Student: The target is a putative PIN family toxin from Betaproteobacteria. Its largely helical site mixes hydrophobic side chains with polar and charged ones. How can a nanobody cover the greasy parts while satisfying their polar neighbours?

Target: MTQSDLRRIVFDTNVLVSAAILPVSVSRKALLHAVEHFQLVHSDQTWAEFTEVICRKKFDRYFPDLSRHEFLLVVARASEFLNVSTIVSDCRDPKDNRFLALAIDAGAAAIVSGDSDLLMLNPYRGIRVMSPSDFLGI

Starting nanobody: QVQLQESGGGLVQAGGSLRLSCAASGTIFSILLMGWYRQAPGKERELVAGIFSSGDTLYADSVKSRFTISRDNAKNTVYLQMNSLKPEDTAVYYCAADLASDYLTDYWGQGTQVTVSS

Structure prediction before any mutation:
Amino acid sequence: MTQSDLRRIVFDTNVLVSAAILPVSVSRKALLHAVEHFQLVHSDQTWAEFTEVICRKKFDRYFPDLSRHEFLLVVARASEFLNVSTIVSDCRDPKDNRFLALAIDAGAAAIVSGDSDLLMLNPYRGIRVMSPSDFLGI
Amino acid sequence: QVQLQESGGGLVQAGGSLRLSCAASGTIFSILLMGWYRQAPGKERELVAGIFSSGDTLYADSVKSRFTISRDNAKNTVYLQMNSLKPEDTAVYYCAADLASDYLTDYWGQGTQVTVSS
């Protein structure tokens, strides 16, 4: 138990969805790396987006029985939920500003994303924005 | 709106190779999954290969080891390298994109014909 030593990490929705539906993947390895060596964080807005997307019917075939619920429970229990008050507008897709805002208020070490629009902002106000594969190297 | 343009289809002998391209244009945000489906005459459309924004890939069992999907992020283009083609690979191949930020529908290209002669 060294919670003061663990740096906070923000994952974008696409990486979380990929990790959820592809058990043997770079995104799943990145998620496990974050849970083991960092403190994964969410806001109400980013968690709500993830749960809305993962529950779409087109993903049902990846979640037999209760495996979707089990994944959400395991990730939520491993995560810290933060209130976010910062407002930014630097993303080309305005919905992605919530990841920047969360990272600022969390004092996050990094944002993990495969989205080129987010990646091009690296470094964002001193916060690294990196791919899942690059994240595995820290 | 996202627009998808396929290219690279055609006629090829069994055992041959083709490379399909799909260029995405328009307002492109947060693409979750991009890849190919195919539809042979009288059959349902089936997944062939996909690539996530993370770089993770998936393949139908029938094409695993023969087909390779890749992505050029600078051009918003995905490629499907199809090797060791068989007559049963004959189909219309459709590019598709799934956007995480747009829950309305998947986006589809017009399709490109691939015909593998015996």
């Amino acid at each position: 138990m060294t919670q003061s030593d663990l740096r906070r990490i923000v994952f974008d929705t696409n990486v979380l969805v990929s990790a959820a539906i592809l058990p043997v993947s770079v995104s799943r390895k990145a998620l496990l790396h974050a849970v083991e060596h960092f403190q994964l964080v969410h806001s109400d807005q980013t968690w709500a987006e993830f749960t809305e997307v993962i529950c779409r019917k087109k993903f049902d075939r990846y979640f037999p029985d209760l495996s979707r619920h089990e994944f959400l429970l395991v990730v939520a229990r491993a995560s810290e939920f933060l209130n976010v008050s910062t407002i930014v507008s630097d993303c080309r897709d305005p919905k992605d500003n919530r990841f920047l805002a969360l990272a600022i208020d969390a004092g996050a070490a990094a944002i993990v994303s495969g989205d080129s629009d987010l990646l091009m902002l690296n470094p964002y106000r001193g916060i690294r924005v990196m791919s899942p594969s690059d994240f595995l190297g820290i | 709106q996202v627009q998808l343009q396929e290219s690279g289809g055609g006629l090829v002998q069994a055992g041959g190779s083709l490379r399909l391209s799909c260029a995405a244009s328009g307002t492109i945000f947060s693409i979750l999954l991009m890849g190919w489906y195919r539809q042979a005459p009288g059959k349902e459309r089936e997944l062939v290969a996909g690539i996530f924004s993370s770089g993770d890939t998936l393949y139908a069992d029938s094409v695993k080891s023969r087909f390779t999907i890749s992505r050029d992020n600078a051009k918003n283009t995905v490629y499907l390298q199809m090797n060791s083609l068989k007559p049963e690979d004959t189909a219309v191949y459709y590019c598709a994109a799934d956007l995480a930020s747009d829950y309305l529908t998947d986006y589809w290209g017009q399709g490109t014909q691939v015909t593998v002669s015996s």

Tutor: Each candidate is compared with the parent sequence, meaning the best design so far. Structures and outcomes alike are computer predictions, not measurements. Numbering is sequential along each chain, not by an antibody scheme.

Student: Does Y103G+L104G, in the binder's CDR3, leave binding intact?

Tutor: Yes, and it improves predicted binding, so both substitutions are kept. The starting nanobody has no reliable placement, whereas this one docks with Gly103 grazing target Glu52 and Arg56, and Gly104 grazing that arginine. Removing bulk may let the loop settle, though neither substitution can be credited alone.

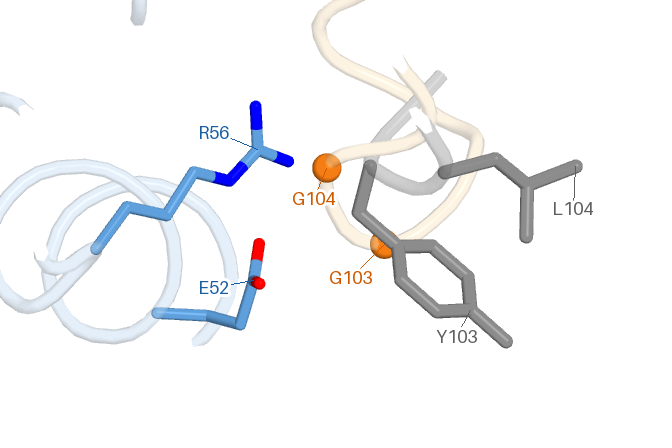
Y103G+L104G near target Glu52 and Arg56, with old side chains gray, new ones orange and target residues blue. These views use one predicted model apiece and draw its polar contacts as dashes; the text counts only contacts that most of the models share.

Student: Does A100L, also in CDR3, improve on the parent sequence?

Tutor: Yes, modelled binding improves, and leucine stays. It keeps alanine's backbone hydrogen bond to target Arg56 and adds packing against target Thr13, Asn14 and Val53, probably filling space that a methyl group leaves empty.

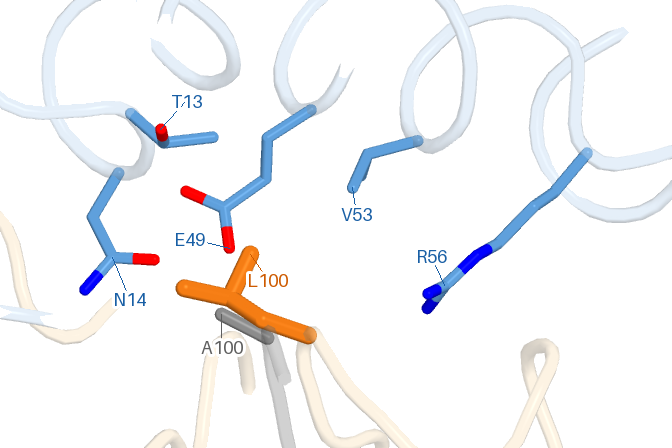
A100L with target Thr13, Asn14, Glu49, Val53 and Arg56.

Student: Does S54T+T57P, in CDR2, strengthen or weaken the complex?

Tutor: It strengthens the predicted complex, and both carry forward. Like serine, Thr54 touches target Val15 and hydrogen-bonds to target Ser18, but it trades a bond to target Ser27 for packing against target Asn14. Binder residue 57 only brushes target Leu22 either way. The added methyl or a stiffer loop could be responsible.

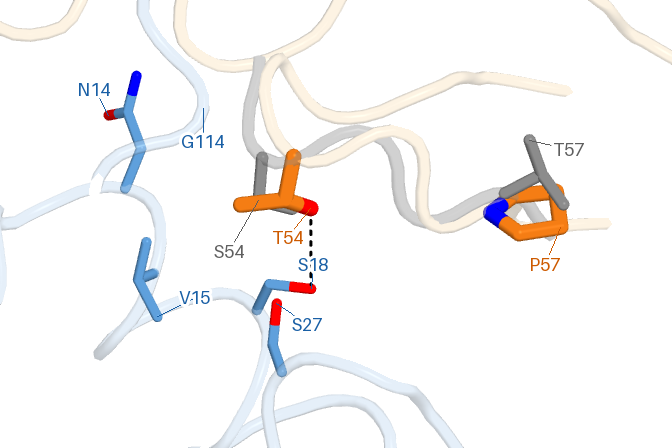
S54T+T57P with target Asn14, Val15, Ser18 and Ser27.

Student: Is binding gained or reduced with D98W in CDR3?

Tutor: Greatly reduced, the predictions say. Binder Asp98 forms salt bridges with target Arg56 and Lys58; with tryptophan, the nanobody has no dependable placement. A large neutral ring seems a poor partner for those positive charges.

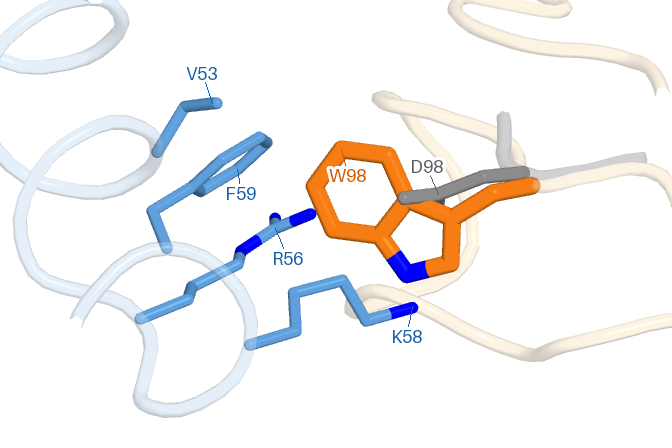
D98W with target Val53, Arg56, Lys58 and Phe59.

Student: Is L100F bad news for binding?

Tutor: Yes, very bad news for predicted binding. Binder Leu100 rests against target Thr13 and Val53, while the phenylalanine candidate cannot be docked convincingly. The space apparently accepts more than alanine, but not a rigid aromatic ring.

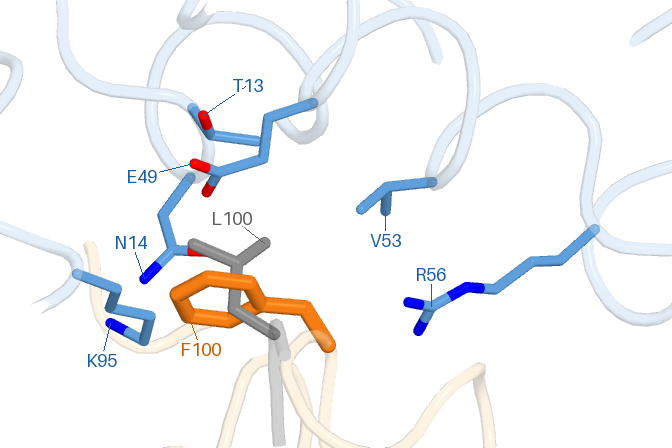
L100F with target Thr13, Asn14, Val53 and their neighbours.

Student: True or false: the G103P candidate and the parent sequence bind about equally?

Tutor: False; it is predicted to bind worse. Proline packs against target Glu52, which glycine only skims, so the contacts don't explain the decline. Perhaps CDR3 needs glycine's backbone freedom here.

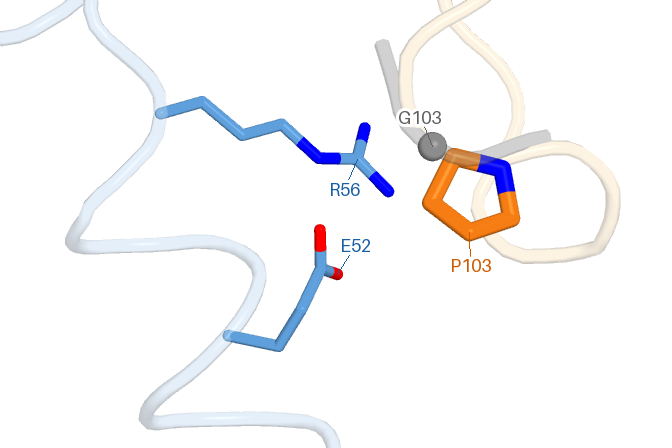
G103P with target Glu52 and Arg56.

Student: Does binding survive D56A in CDR2?

Tutor: No, computed binding is severely impaired. Binder Asp56 hydrogen-bonds to the target's Ser18, Ser27 and Val26 backbone, and lies against its Ser25. Alanine merely grazes target Ser18 and Leu22, and binder Thr54 also loses its bond to that serine. The carboxylate likely organizes this polar patch.

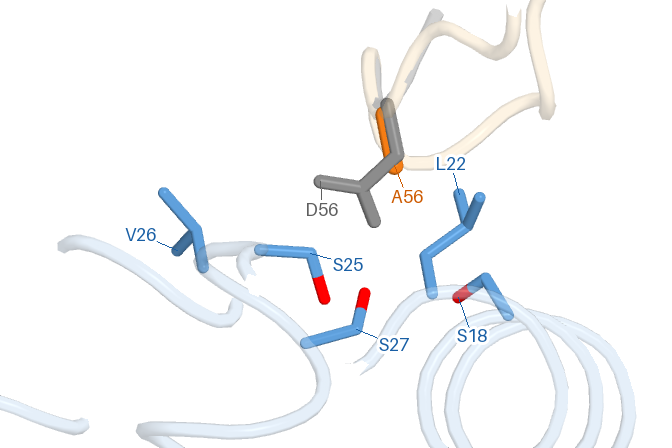
D56A with target Ser18, Leu22, Ser25, Val26 and Ser27.

Student: Does the L100I candidate bind better than the parent sequence?

Tutor: Yes, predicted binding improves, and it becomes the parent sequence. Isoleucine retains the contacts with target Thr13, Val53 and Arg56, and adds target Asn14 and Glu49. The two side chains are isomers, so branching nearer the backbone presumably fits better.

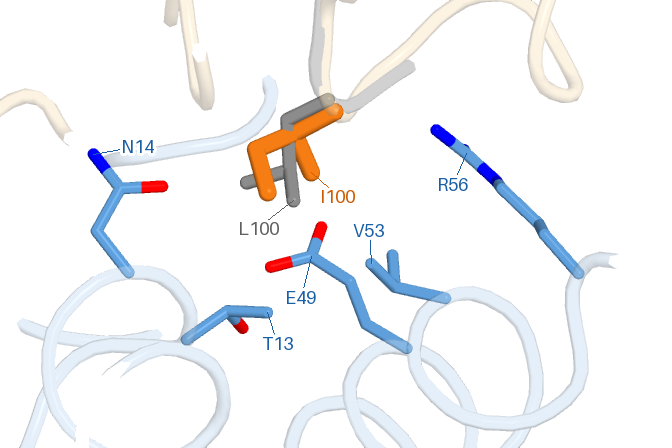
L100I with target Thr13, Asn14, Glu49, Val53 and Arg56.

Student: Is the complex stronger or weaker with F29S in CDR1?

Tutor: Stronger, as modelled, so serine is kept. Phenylalanine lies against target Arg92 and Asp93, whereas serine hydrogen-bonds to that aspartate, plausibly a better match for a charged loop. Binder Ile28 now covers target Arg92, and binder Ser30 switches its bond from target Asp93 to Asn14, although binder Asp98 loses its bridge to target Arg56.

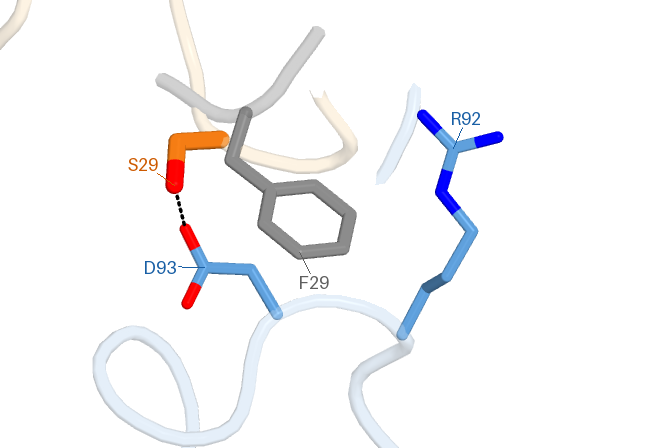
F29S with target Arg92 and Asp93.

Student: Does L32I, in CDR1, gain or lose binding?

Tutor: It loses a great deal of predicted binding. Both isomers touch target Asn14 and Val17, but only leucine reaches target Phe59. Binder Thr54 also loses a bond to target Ser27, and binder Ile100 its contact with target Asn14. Earlier branching may shorten the reach and disturb the fit here.

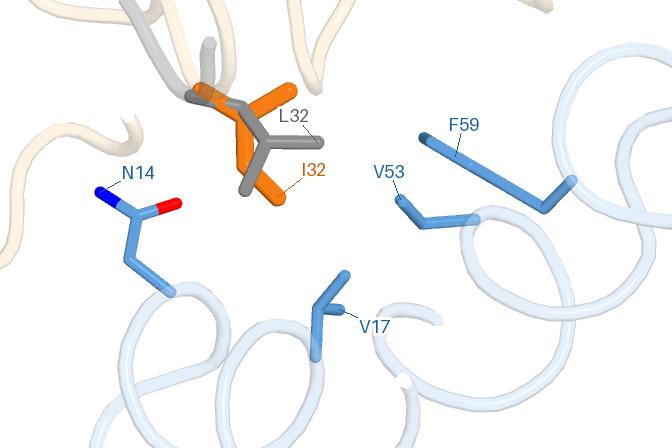
L32I with target Asn14, Val17, Val53 and Phe59.

Student: Does G104W spell trouble?

Tutor: Yes, expected binding falls sharply. Binder Gly104 skims target Arg56 and Lys58, while tryptophan finds no lasting partner. The hydrogen bonds from binder Ser29 and Ser30 disappear too, suggesting that bulk here shifts the whole nanobody.

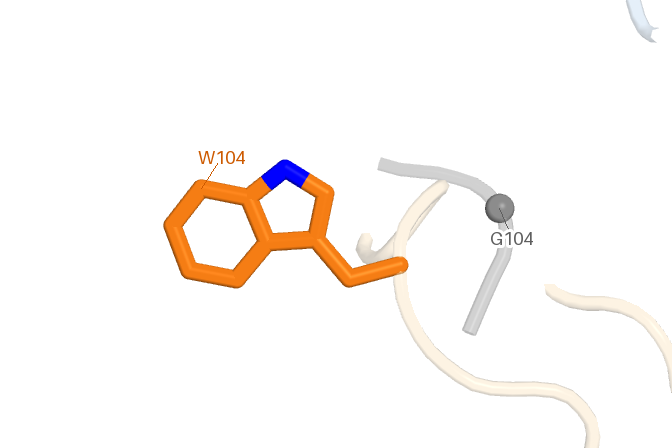
G104W, with the old binder laid onto the new pose and no target residue close enough to draw.

Student: T54Y binds about as well as the parent sequence: true or false?

Tutor: False; its modelled binding is far worse. Binder Thr54 hydrogen-bonds to target Ser18 and Ser27. Tyrosine instead reaches the target's Val26, Gly114 and Ser131 through Ser133, bonding to the last one's backbone. These contacts apparently cannot replace a small hydroxyl side chain seated in the polar patch.

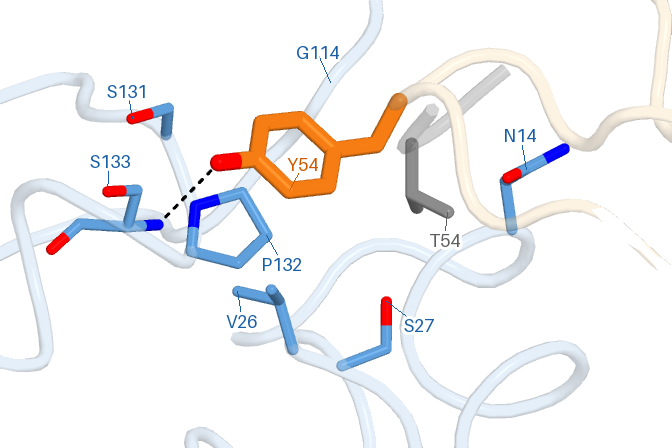
T54Y with target Val26, Ser27, Gly114, Ser131, Pro132 and Ser133.

Student: Does L99D, in CDR3, leave binding intact?

Tutor: No, it badly impairs predicted binding. Either residue makes a backbone hydrogen bond to target Arg56, so direct contacts don't explain this. Binder Ile28, Ser30 and Leu58 lose contacts, hinting that the substitution unsettles the wider fit.

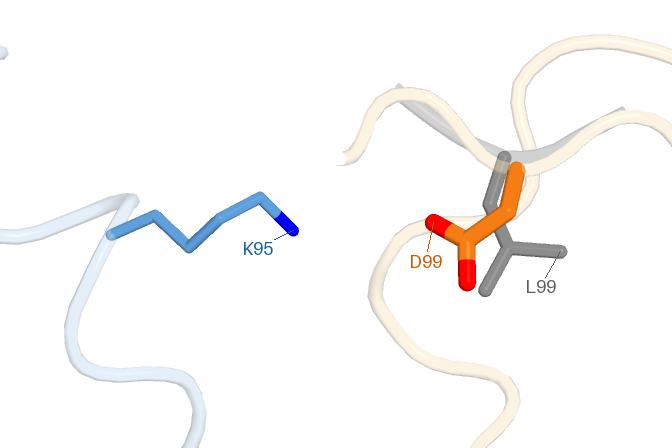
L99D with target Lys95.

Student: Is S53L, in CDR2, an improvement on the parent sequence?

Tutor: Yes, computed binding improves, and leucine is retained. Serine's hydrogen bond to target Asn14 gives way to packing against target Asn14, Gly114 and Asp115. Binder Ser30 moves its bond to that aspartate, while binder Leu32 leaves target Phe59. Broader coverage probably outweighs the losses.

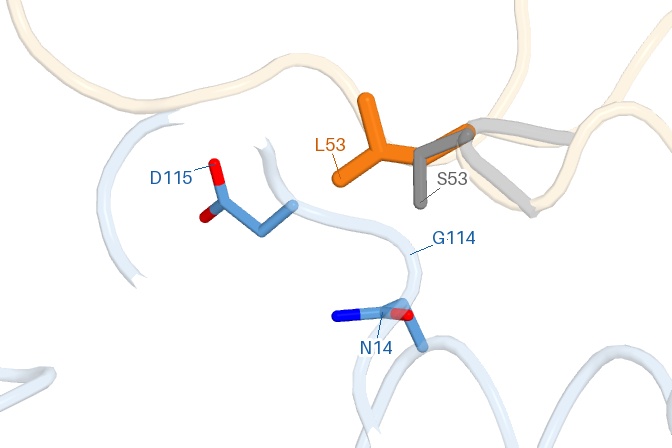
S53L with target Asn14, Gly114 and Asp115.

Student: Does L58M+D102E, spanning CDR2 and CDR3, strengthen or weaken the complex?

Tutor: It weakens the predicted complex. Binder residue 58 exchanges target Leu22 for Tyr62, residue 102 still hardly reaches target Arg56, and binder Gly104 loses a backbone bond to target Lys58. Losing the leucine pairing may matter, but the substitutions cannot be judged separately.

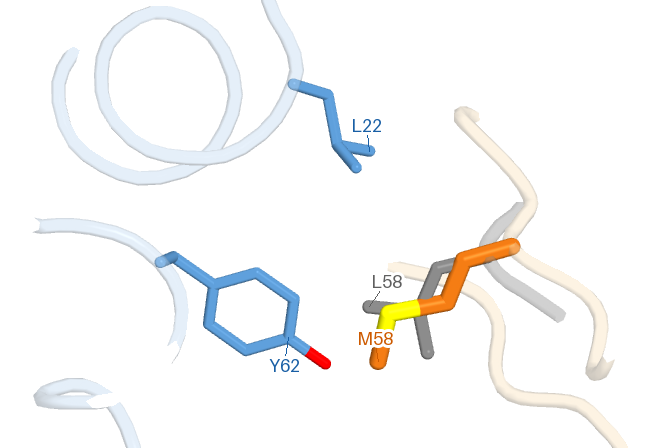
L58M with target Leu22 and Tyr62.

Student: Which design is best overall?

Tutor: The one carrying F29S+S53L+S54T+T57P+A100I+Y103G+L104G. It is predicted to bind far better than the start, with a confidently modelled interface.

Its sequence: QVQLQESGGGLVQAGGSLRLSCAASGTISSILLMGWYRQAPGKERELVAGIFLTGDPLYADSVKSRFTISRDNAKNTVYLQMNSLKPEDTAVYYCAADLISDGGTDYWGQGTQVTVSS

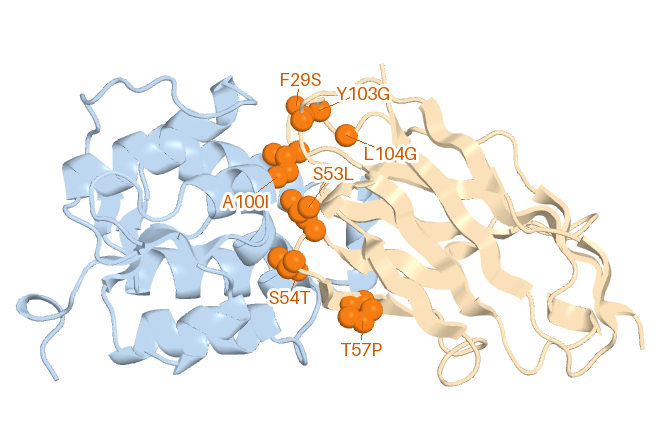
The final complex, with the target pale blue, the binder pale orange and side chains that differ from the start as orange spheres.

Student: What does this target want from a binder?

Tutor: The predictions favor aliphatic side chains of particular shapes: Ile100 against target Thr13 and Val53, Leu32 against target Val17, and Leu53 against target Gly114, all three touching target Asn14. Binder Phe52 and Leu58 cover target Leu22.

They also favor small polar partners for polar patches: binder Thr54 and Asp56 at target Ser18, binder Ser29 at target Asp93, and binder Asp98 at target Lys58. Glycine suits binder positions 103 and 104.

In the binder, they disfavor aromatic rings at 54, 98, 100 and 104, isoleucine at 32, aspartate at 99, removal of the carboxylate at 56 and, less severely, proline at 103.